# Reshaping a nanobody against serine acetyltransferase

The nanobody covered a surface of serine acetyltransferase from Pseudomonadota that consisted mostly of loops, where charged side chains lay among hydrophobic ones and exposed backbone. All structures and effects on binding described here were computed by a predictive model, not measured at the bench.

Target sequence: MAPVLLYRFGSITSNFKIYPLGSLFSLLNRLLFGIEISRFCKIGPGLCIPHPMGVIIGANSIGSNCIIFQGVTIGSKEIDFPVIRKLRPTIGNNVVIGAGAKILGGIYIADDTTIGANAVVTRDILEGGFTYVGIPATRLENND

Starting nanobody: EVQLVESGGGLVQAGGSLRLSCVASGIDIKDTPVAWYRQPPGNERDWVATIKDDDTAYADSVKGRFTVSRDNAKNTLYLQMNSLEPEDTATYYCWDHYDPIWGQGTLVTVSS

Co-folded model of the target and the binder:
């Protein structure tokens, strides 16, 4: 996935403190694919973004094998300059985030969680394996 | 530099108890979701328990037997394991989702 490659180049420049070059990679991602990925977000292997348009990833970290659909926003509820880790989401492994979902605040999303399209998640999800839908997002009861 | 060092593993008979520790440096565990994972021999890592702030969650296989806790003054994560079963045999890892780095882990062997 080309946008993930540009993110990884931007992340490398941040690690070597070449911040103006890292900002250029983020700008190229925005111009070419319509996606914004924080260069400070740590992203595990296997991230799939089938339709990158309108995706904004401002998480602290995203685990392995996650799937993020179009129009998803992951970020703080407040302006955090410089970056404030407590204000940003942390996403576990094997999380699927449906199109248009909003994951906001200093919350944690457990492994194997599915977030329904257009859901708004503002509370921690500590136990995985369930699907959350709606505004505000709530767990679907049929996961026994 | 973030480091997570697990300890407290060993050999124990079924029905026994162990307390695992994970000492963190380079981060404050009070500010991050931290978790225990385990890797049984020849298998993938499985989630065991998570603590964030004062909220805890557990995998179904360990509910009622394991308790996760932390001591913020010592920057240490604990896993109290009771009523151990042979299926609990694994290398146990602590995990910081902010800085996803695996340590060497601590081996727990439960004999029947």
């Amino acid at each position: 996935m080309a946008p993930v490659l540009l993110y990884r180049f931007g992340s490398i420049t941040s690690n070597f403190k070449i911040y103006p070059l890292g900002s250029l990679f983020s700008l190229l991602n925005r111009l070419l694919f319509g996606i914004e990925i924080s260069r400070f977000c740590k992203i595990g292997p296997g991230l799939c973004i089938p339709h990158p348009m309108g995706v904004i990833i401002g998480a602290n970290s995203i685990g392995s094998n996650c799937i993020i659909f179009q129009g998803v926003t992951i970020g703080s509820k407040e302006i955090d300059f410089p970056v404030i880790r407590k204000l940003r989401p942390t996403i576990g492994n094997n999380v699927v985030i449906g199109a248009g979902a909003k994951i906001l605040g200093g919350i944690y999303i457990a492994d194997d969680t599915t977030i329904g399209a257009n859901a708004v998640v503002t509370r921690d999800i500590l136990e995985g394996g369930f699907t959350y839908v709606g505004i505000p997002a709530t767990r679907l009861e049929n996961n026994d | 530099e973030v480091q997570l060092v697990e300890s407290g593993g060993g050999l124990v008979q079924a029905g026994g108890s162990l307390r695992l520790s994970c000492v963190a440096s380079g981060i404050d565990i009070k500010d991050t979701p931290v978790a225990w994972y385990r890797q049984p021999p020849g298998n993938e890592r499985d989630w065991v328990a998570t603590i964030k702030d004062d909220d805890t969650a557990y995998a179904d296989s360990v509910k009622g037997r394991f308790t996760v806790s932390r001591d913020n003054a010592k920057n240490t994560l604990y896993l109290q394991m009771n009523s151990l079963e042979p299926e609990d045999t694994a290398t146990y890892y602590c995990w910081d989702h902010y800085d996803p780095i695996w340590g060497q882990g601590t081996l727990v062997t439960v004999s029947s």

Residues are numbered sequentially along each chain, not by an antibody scheme. Each candidate was made from the best design so far, called the reference, and compared with it.

## 1. Asp31 to Asn and Asp99 to Glu

Changing Asp31 to Asn in CDR1 and Asp99 to Glu in CDR3 left predicted affinity about level, so the starting design remained the reference. Position 31 had no steady contact either way. Glu99 kept the salt bridges to target Lys42 and Arg85, suggesting that either acid could reach them.

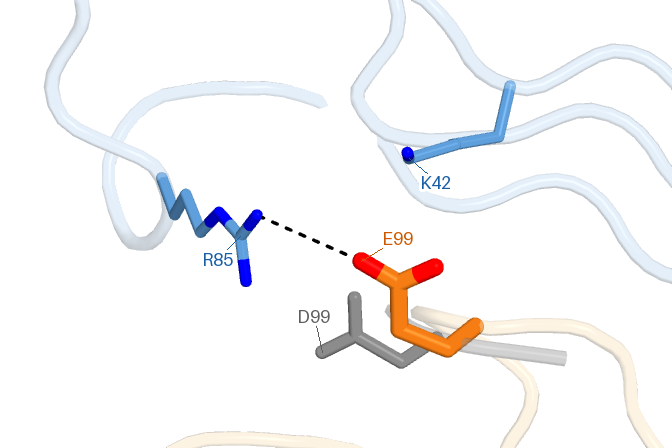
Asp99 to Glu, with the old side chain gray, the new one orange, and target Lys42 and Arg85 blue. These views use one predicted model apiece and draw its polar contacts as dashes; only those that persist from model to model count as bonds in the text.

## 2. His97 to Thr and Tyr98 to Asn

With His97 to Thr and Tyr98 to Asn in CDR3, predicted affinity fell sharply, and both were discarded. His97 had hydrogen-bonded to target Ser61 and Tyr108, while Tyr98 had rested against Asn60 and Arg85. The candidate could not be placed reliably on the target. Losing the rings may have removed important packing, but neither change could be blamed alone.

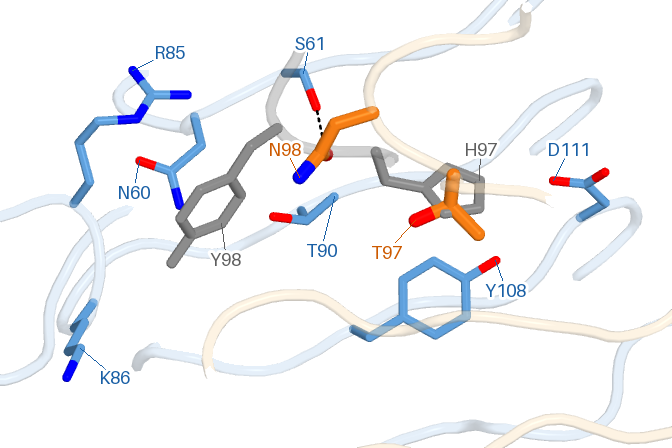
His97 to Thr and Tyr98 to Asn, with target Asn60, Ser61, Arg85 and Tyr108.

## 3. His97 to Tyr

His97 to Tyr was predicted to bind worse and was not kept. Tyrosine preserved the backbone hydrogen bond to target Ser61, along with the packing and hydrogen bond to Tyr108. Binder Tyr98 even gained a hydrogen bond to target Asn60, so the contacts did not explain the decline.

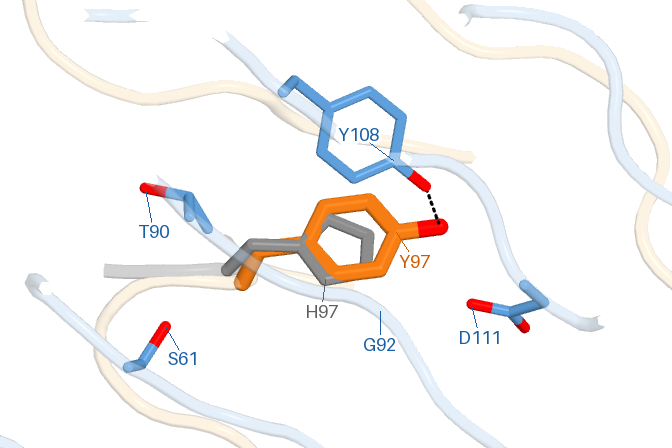
His97 to Tyr beside target Ser61, Tyr108 and Asp111.

## 4. Tyr58 to His

The predicted effect of Tyr58 to His in CDR2 was neutral, and the reference stood. Both rings only grazed target Glu127. Binder Tyr98 lost its backbone hydrogen bond to target Arg85 at no evident cost.

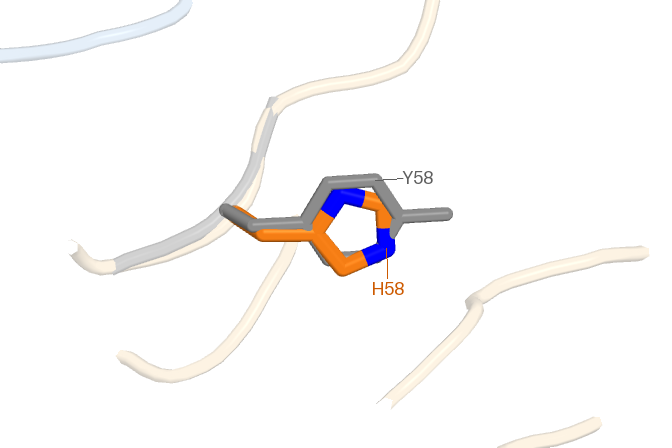
Tyr58 to His, with no target residue near enough to draw.

## 5. His97 to Tyr and Pro100 to Leu

When His97 to Tyr was paired with Pro100 to Leu in CDR3, predicted affinity rose, and this candidate became the reference. Proline had touched only target Lys42, whereas leucine also reached Ile43, Ser61 and Ile62. Tyr97 kept the histidine's contacts, added packing against target Gly92 and Asp111, and hydrogen-bonded to Asp111.

Because Tyr97 alone had been unfavorable, Leu100 appeared to make the difference, either by burying more hydrophobic surface or by helping the tyrosine settle. Leucine was never tried without Tyr97.

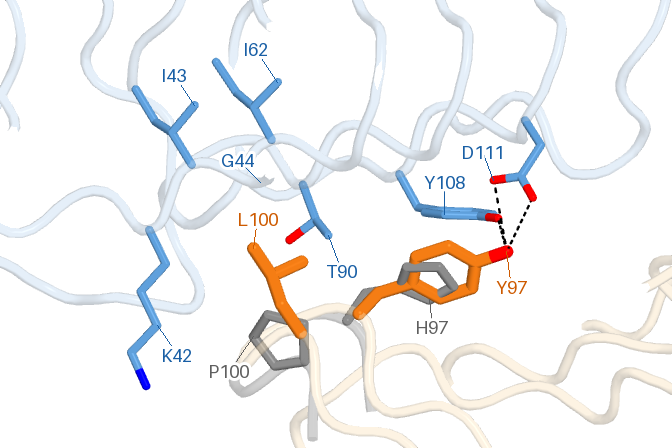
His97 to Tyr and Pro100 to Leu among target Lys42, Ile43, Ile62, Tyr108 and Asp111.

## 6. Lys30 to Glu

Lys30 to Glu in CDR1 made no appreciable difference to predicted binding and was not adopted. Neither residue engaged the target steadily, which probably explained why reversing the charge mattered so little.

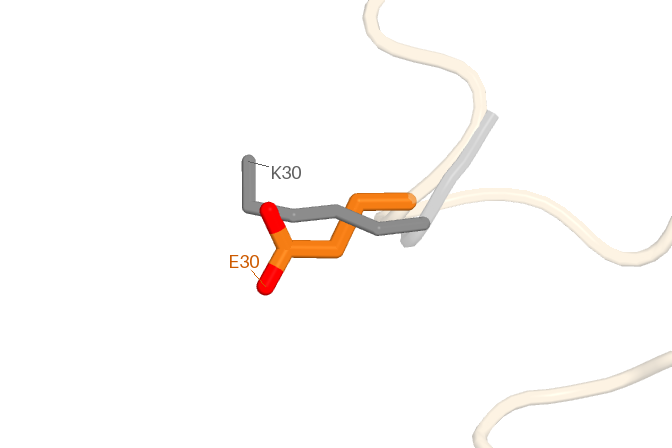
Lys30 to Glu, with no target residue within drawing range.

## 7. Lys52 to Thr

Lys52 to Thr in CDR2 was far inferior by the score, so lysine stayed. It had formed a salt bridge with target Asp124, hydrogen-bonded to the Gly106 backbone, and lain against Ile107, Tyr108 and Asp124. Threonine retained only the Tyr108 contact, apparently lacking the reach and charge for the rest. Binder Tyr98 also lost its backbone hydrogen bond to target Arg85.

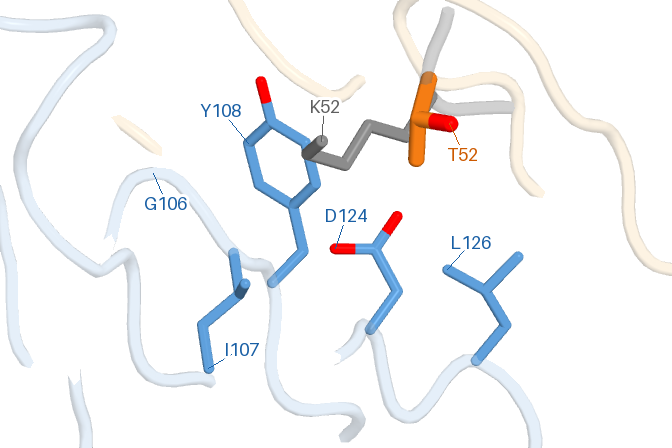
Lys52 to Thr near target Gly106, Ile107, Tyr108 and Asp124.

## 8. Thr32 to Ser

Changing Thr32 to Ser in CDR1 had a positive predicted effect, and serine entered the reference. Neither residue made a lasting contact with the target, so the interface offered no explanation. Removing a methyl group might have eased the loop's conformation.

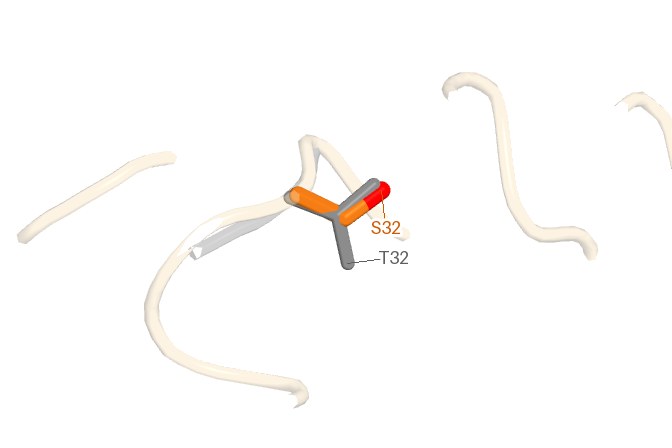
Thr32 to Ser, with no target residue close enough to show.

## 9. Leu100 to Ile

Leu100 to Ile was predicted to bind far worse and was dropped. Isoleucine still met target Lys42 and Ser61 but lost Ile43 and Ile62. The two side chains are isomers, so the likely cause was shape: isoleucine branches closer to the backbone.

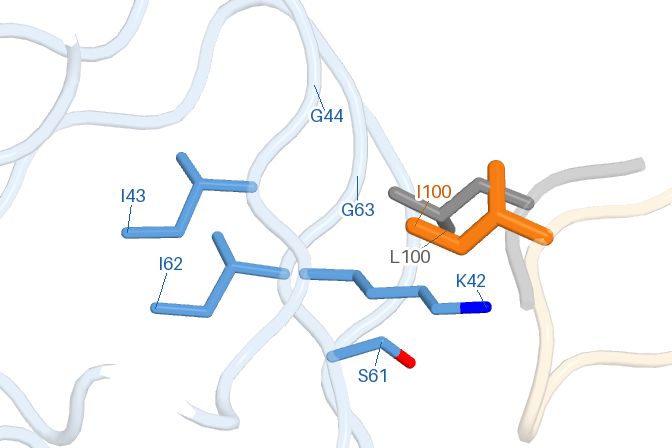
Leu100 to Ile beside target Lys42, Ile43, Ser61 and Ile62.

## 10. Asp31 to Trp

After Asp31 to Trp in CDR1, predicted affinity held roughly steady, and the reference was retained. Aspartate had only brushed target Lys86, whereas tryptophan packed against it. Binder Tyr37 also gained a hydrogen bond to target Asn93, yet the added contacts brought no clear benefit.

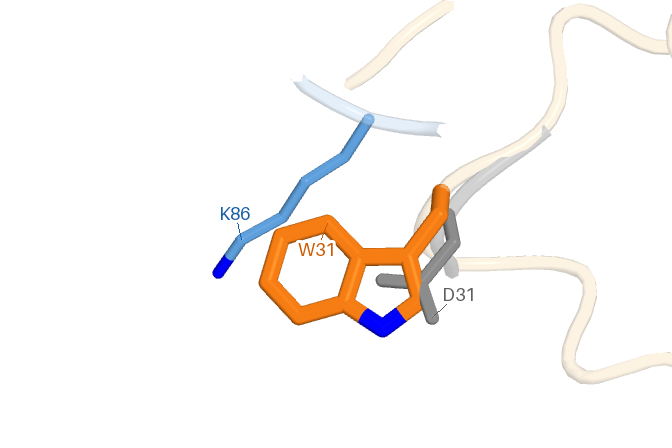
Asp31 to Trp next to target Lys86.

## 11. Leu100 to Phe

The predicted effect of Leu100 to Phe was strongly negative, and leucine remained. Phenylalanine touched all of leucine's partners and target Gly44 as well, so lost contacts could not account for the result. The rigid, bulkier ring may have fitted poorly between the target's loops.

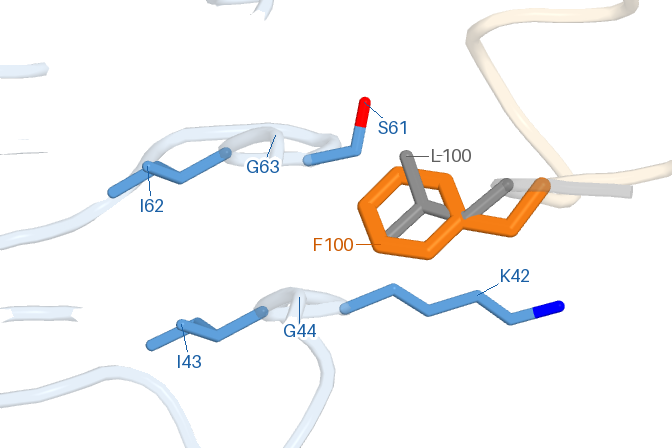
Leu100 to Phe with target Lys42, Ile43, Gly44, Ser61 and Ile62.

## 12. Pro33 to Val

Pro33 to Val in CDR1 was superior by the score and was carried forward. Proline had leaned on target Thr90 and Tyr108, while valine met only Tyr108. Elsewhere, framework Tyr37 gained a hydrogen bond to target Asn93, and binder Asp53 no longer sat near the like-charged target Asp124. The benefit may therefore have come indirectly, from a small shift in how the nanobody sat.

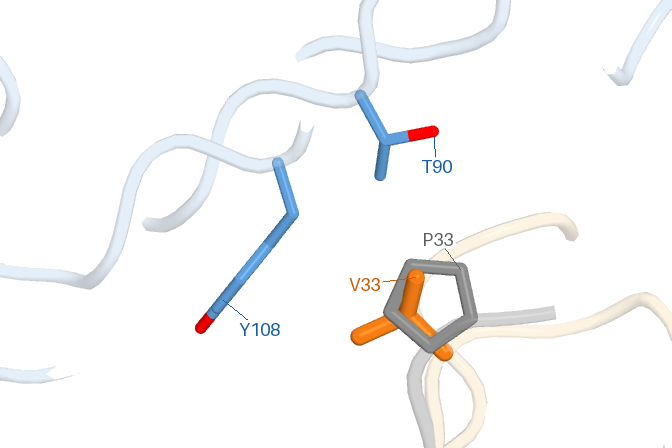
Pro33 to Val near target Thr90 and Tyr108.

## 13. Ala57 to Phe

With Ala57 to Phe in CDR2, predicted affinity fell, so alanine was kept. Both residues rested on target Leu126. The ring found no new partner and may have crowded the site, although the contacts alone did not show why it fared worse.

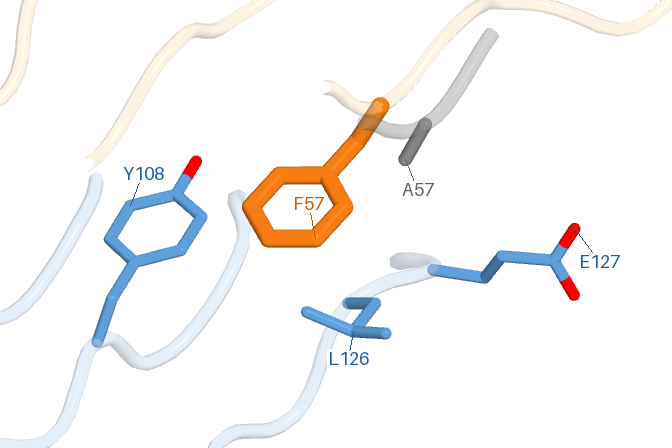
Ala57 to Phe beside target Tyr108, Leu126 and Glu127.

## 14. Leu100 to Val

Leu100 to Val lowered predicted affinity steeply and was rejected. Valine held on to target Lys42 but lost Ile43, Ser61 and Ile62. Branched like isoleucine and shorter still, it seemed unable to span the site.

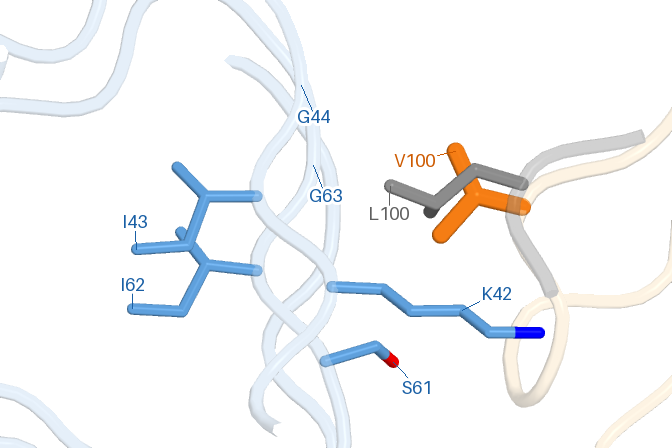
Leu100 to Val with target Lys42, Ile43, Ser61 and Ile62.

## 15. Asp53 to Glu and Tyr97 to Leu

Combining Asp53 to Glu in CDR2 with Tyr97 to Leu was inferior by the score, leaving the reference unchanged. Asp53 had skimmed target Lys86, and Glu53 made no steady contact. Leu97 kept the backbone hydrogen bond to target Ser61 and still lay against Tyr108, but lost the hydrogen bonds to Tyr108 and Asp111 and the packing with Gly92 and Asp111. Binder Tyr37 also lost its bond to target Asn93. Position 97 looked the likelier cause, though the changes were not tested separately.

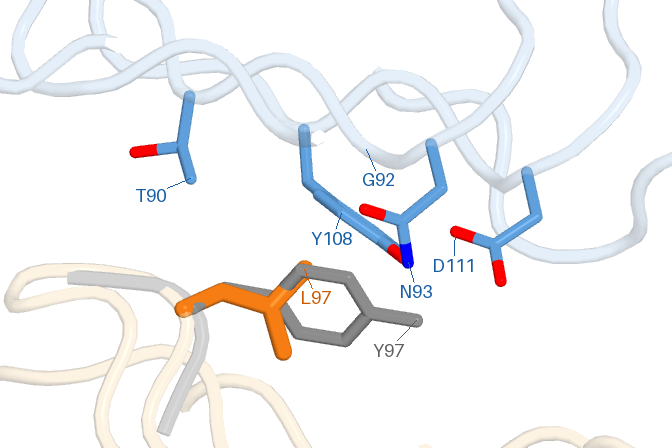
Tyr97 to Leu among target Gly92, Asn93, Tyr108 and Asp111.

## 16. Leu100 to Phe

Leu100 to Phe, now on the reference containing Val33, was again predicted to bind far worse and was set aside. The ring added target Gly44 and Gly63 to leucine's partners, while binder Tyr37 lost its hydrogen bond to target Asn93. The repeat supported the inference that phenylalanine was too bulky here.

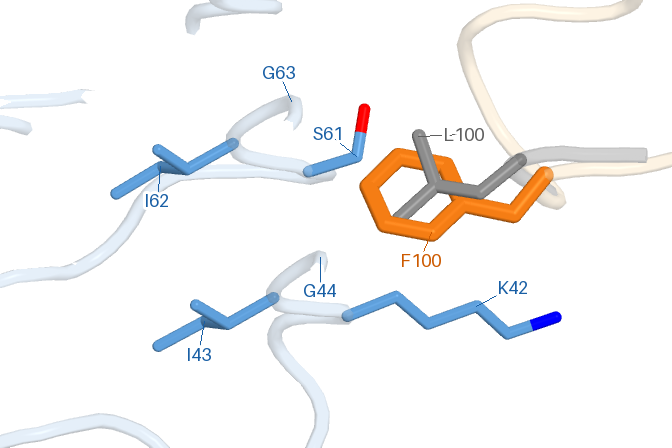
Leu100 to Phe near target Lys42, Ile43, Gly44, Ser61, Ile62 and Gly63.

## 17. Lys52 to Val and Tyr97 to Gln

Together, Lys52 to Val and Tyr97 to Gln had a large negative predicted effect, and neither was kept. No trustworthy arrangement of the complex emerged, so the new contacts were unknown. Losing the lysine that had paired with target Asp124 was a plausible cause, given candidate 7, but removing the tyrosine beside target Tyr108 and Asp111 may also have contributed.

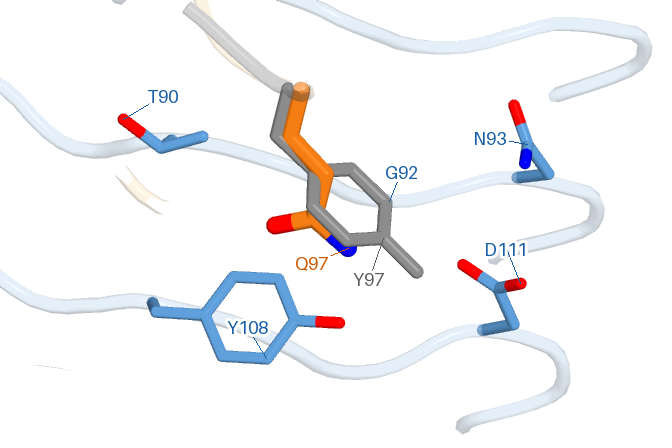
Tyr97 to Gln, with the candidate laid onto the reference's pose beside target Gly92, Tyr108 and Asp111.

## The resulting design

The best design was candidate 12, which carried Thr32 to Ser, Pro33 to Val, His97 to Tyr and Pro100 to Leu. It was predicted to bind far better than the starting nanobody, and its interface was modelled with confidence.

Final nanobody: EVQLVESGGGLVQAGGSLRLSCVASGIDIKDSVVAWYRQPPGNERDWVATIKDDDTAYADSVKGRFTVSRDNAKNTLYLQMNSLEPEDTATYYCWDYYDLIWGQGTLVTVSS

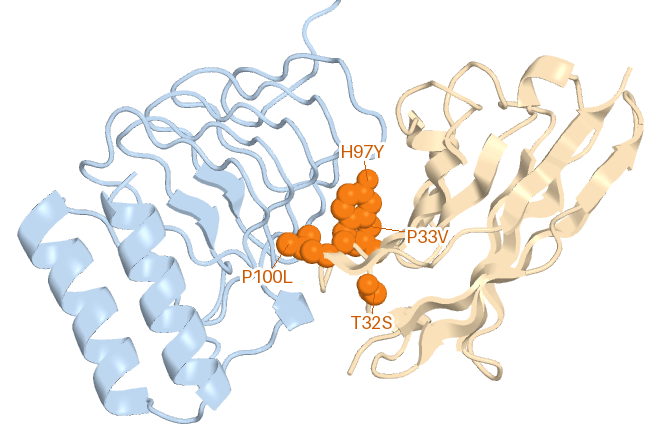
The final complex, with the target pale blue, the binder pale orange and the changed side chains as orange spheres.

## What the predictions favored

CDR3 and Lys52 appeared to carry the interface. At binder position 100, the predictions favored leucine, spanning target Lys42, Ile43, Ser61 and Ile62. Alongside it, they favored tyrosine at 97, whose ring and hydroxyl suited target Tyr108 and Asp111. Position 52 called for lysine's long, positive side chain, reaching target Asp124 and the Gly106 backbone.

Either acid served at binder position 99, facing target Lys42 and Arg85. Tyr98 supplied further packing and framework Tyr37 supplied hydrogen bonds, although neither was tested alone. In CDR1, serine at 32 and valine at 33 were preferred, probably for indirect reasons, while the changes tried at 30, 31 and CDR2 position 58 mattered little.

The predictions argued against shortening Lys52, replacing the CDR3 aromatics with smaller residues, putting a large ring at 57, or using isoleucine, valine or phenylalanine at 100. On this surface, they favored a matching shape over simply touching more of the target.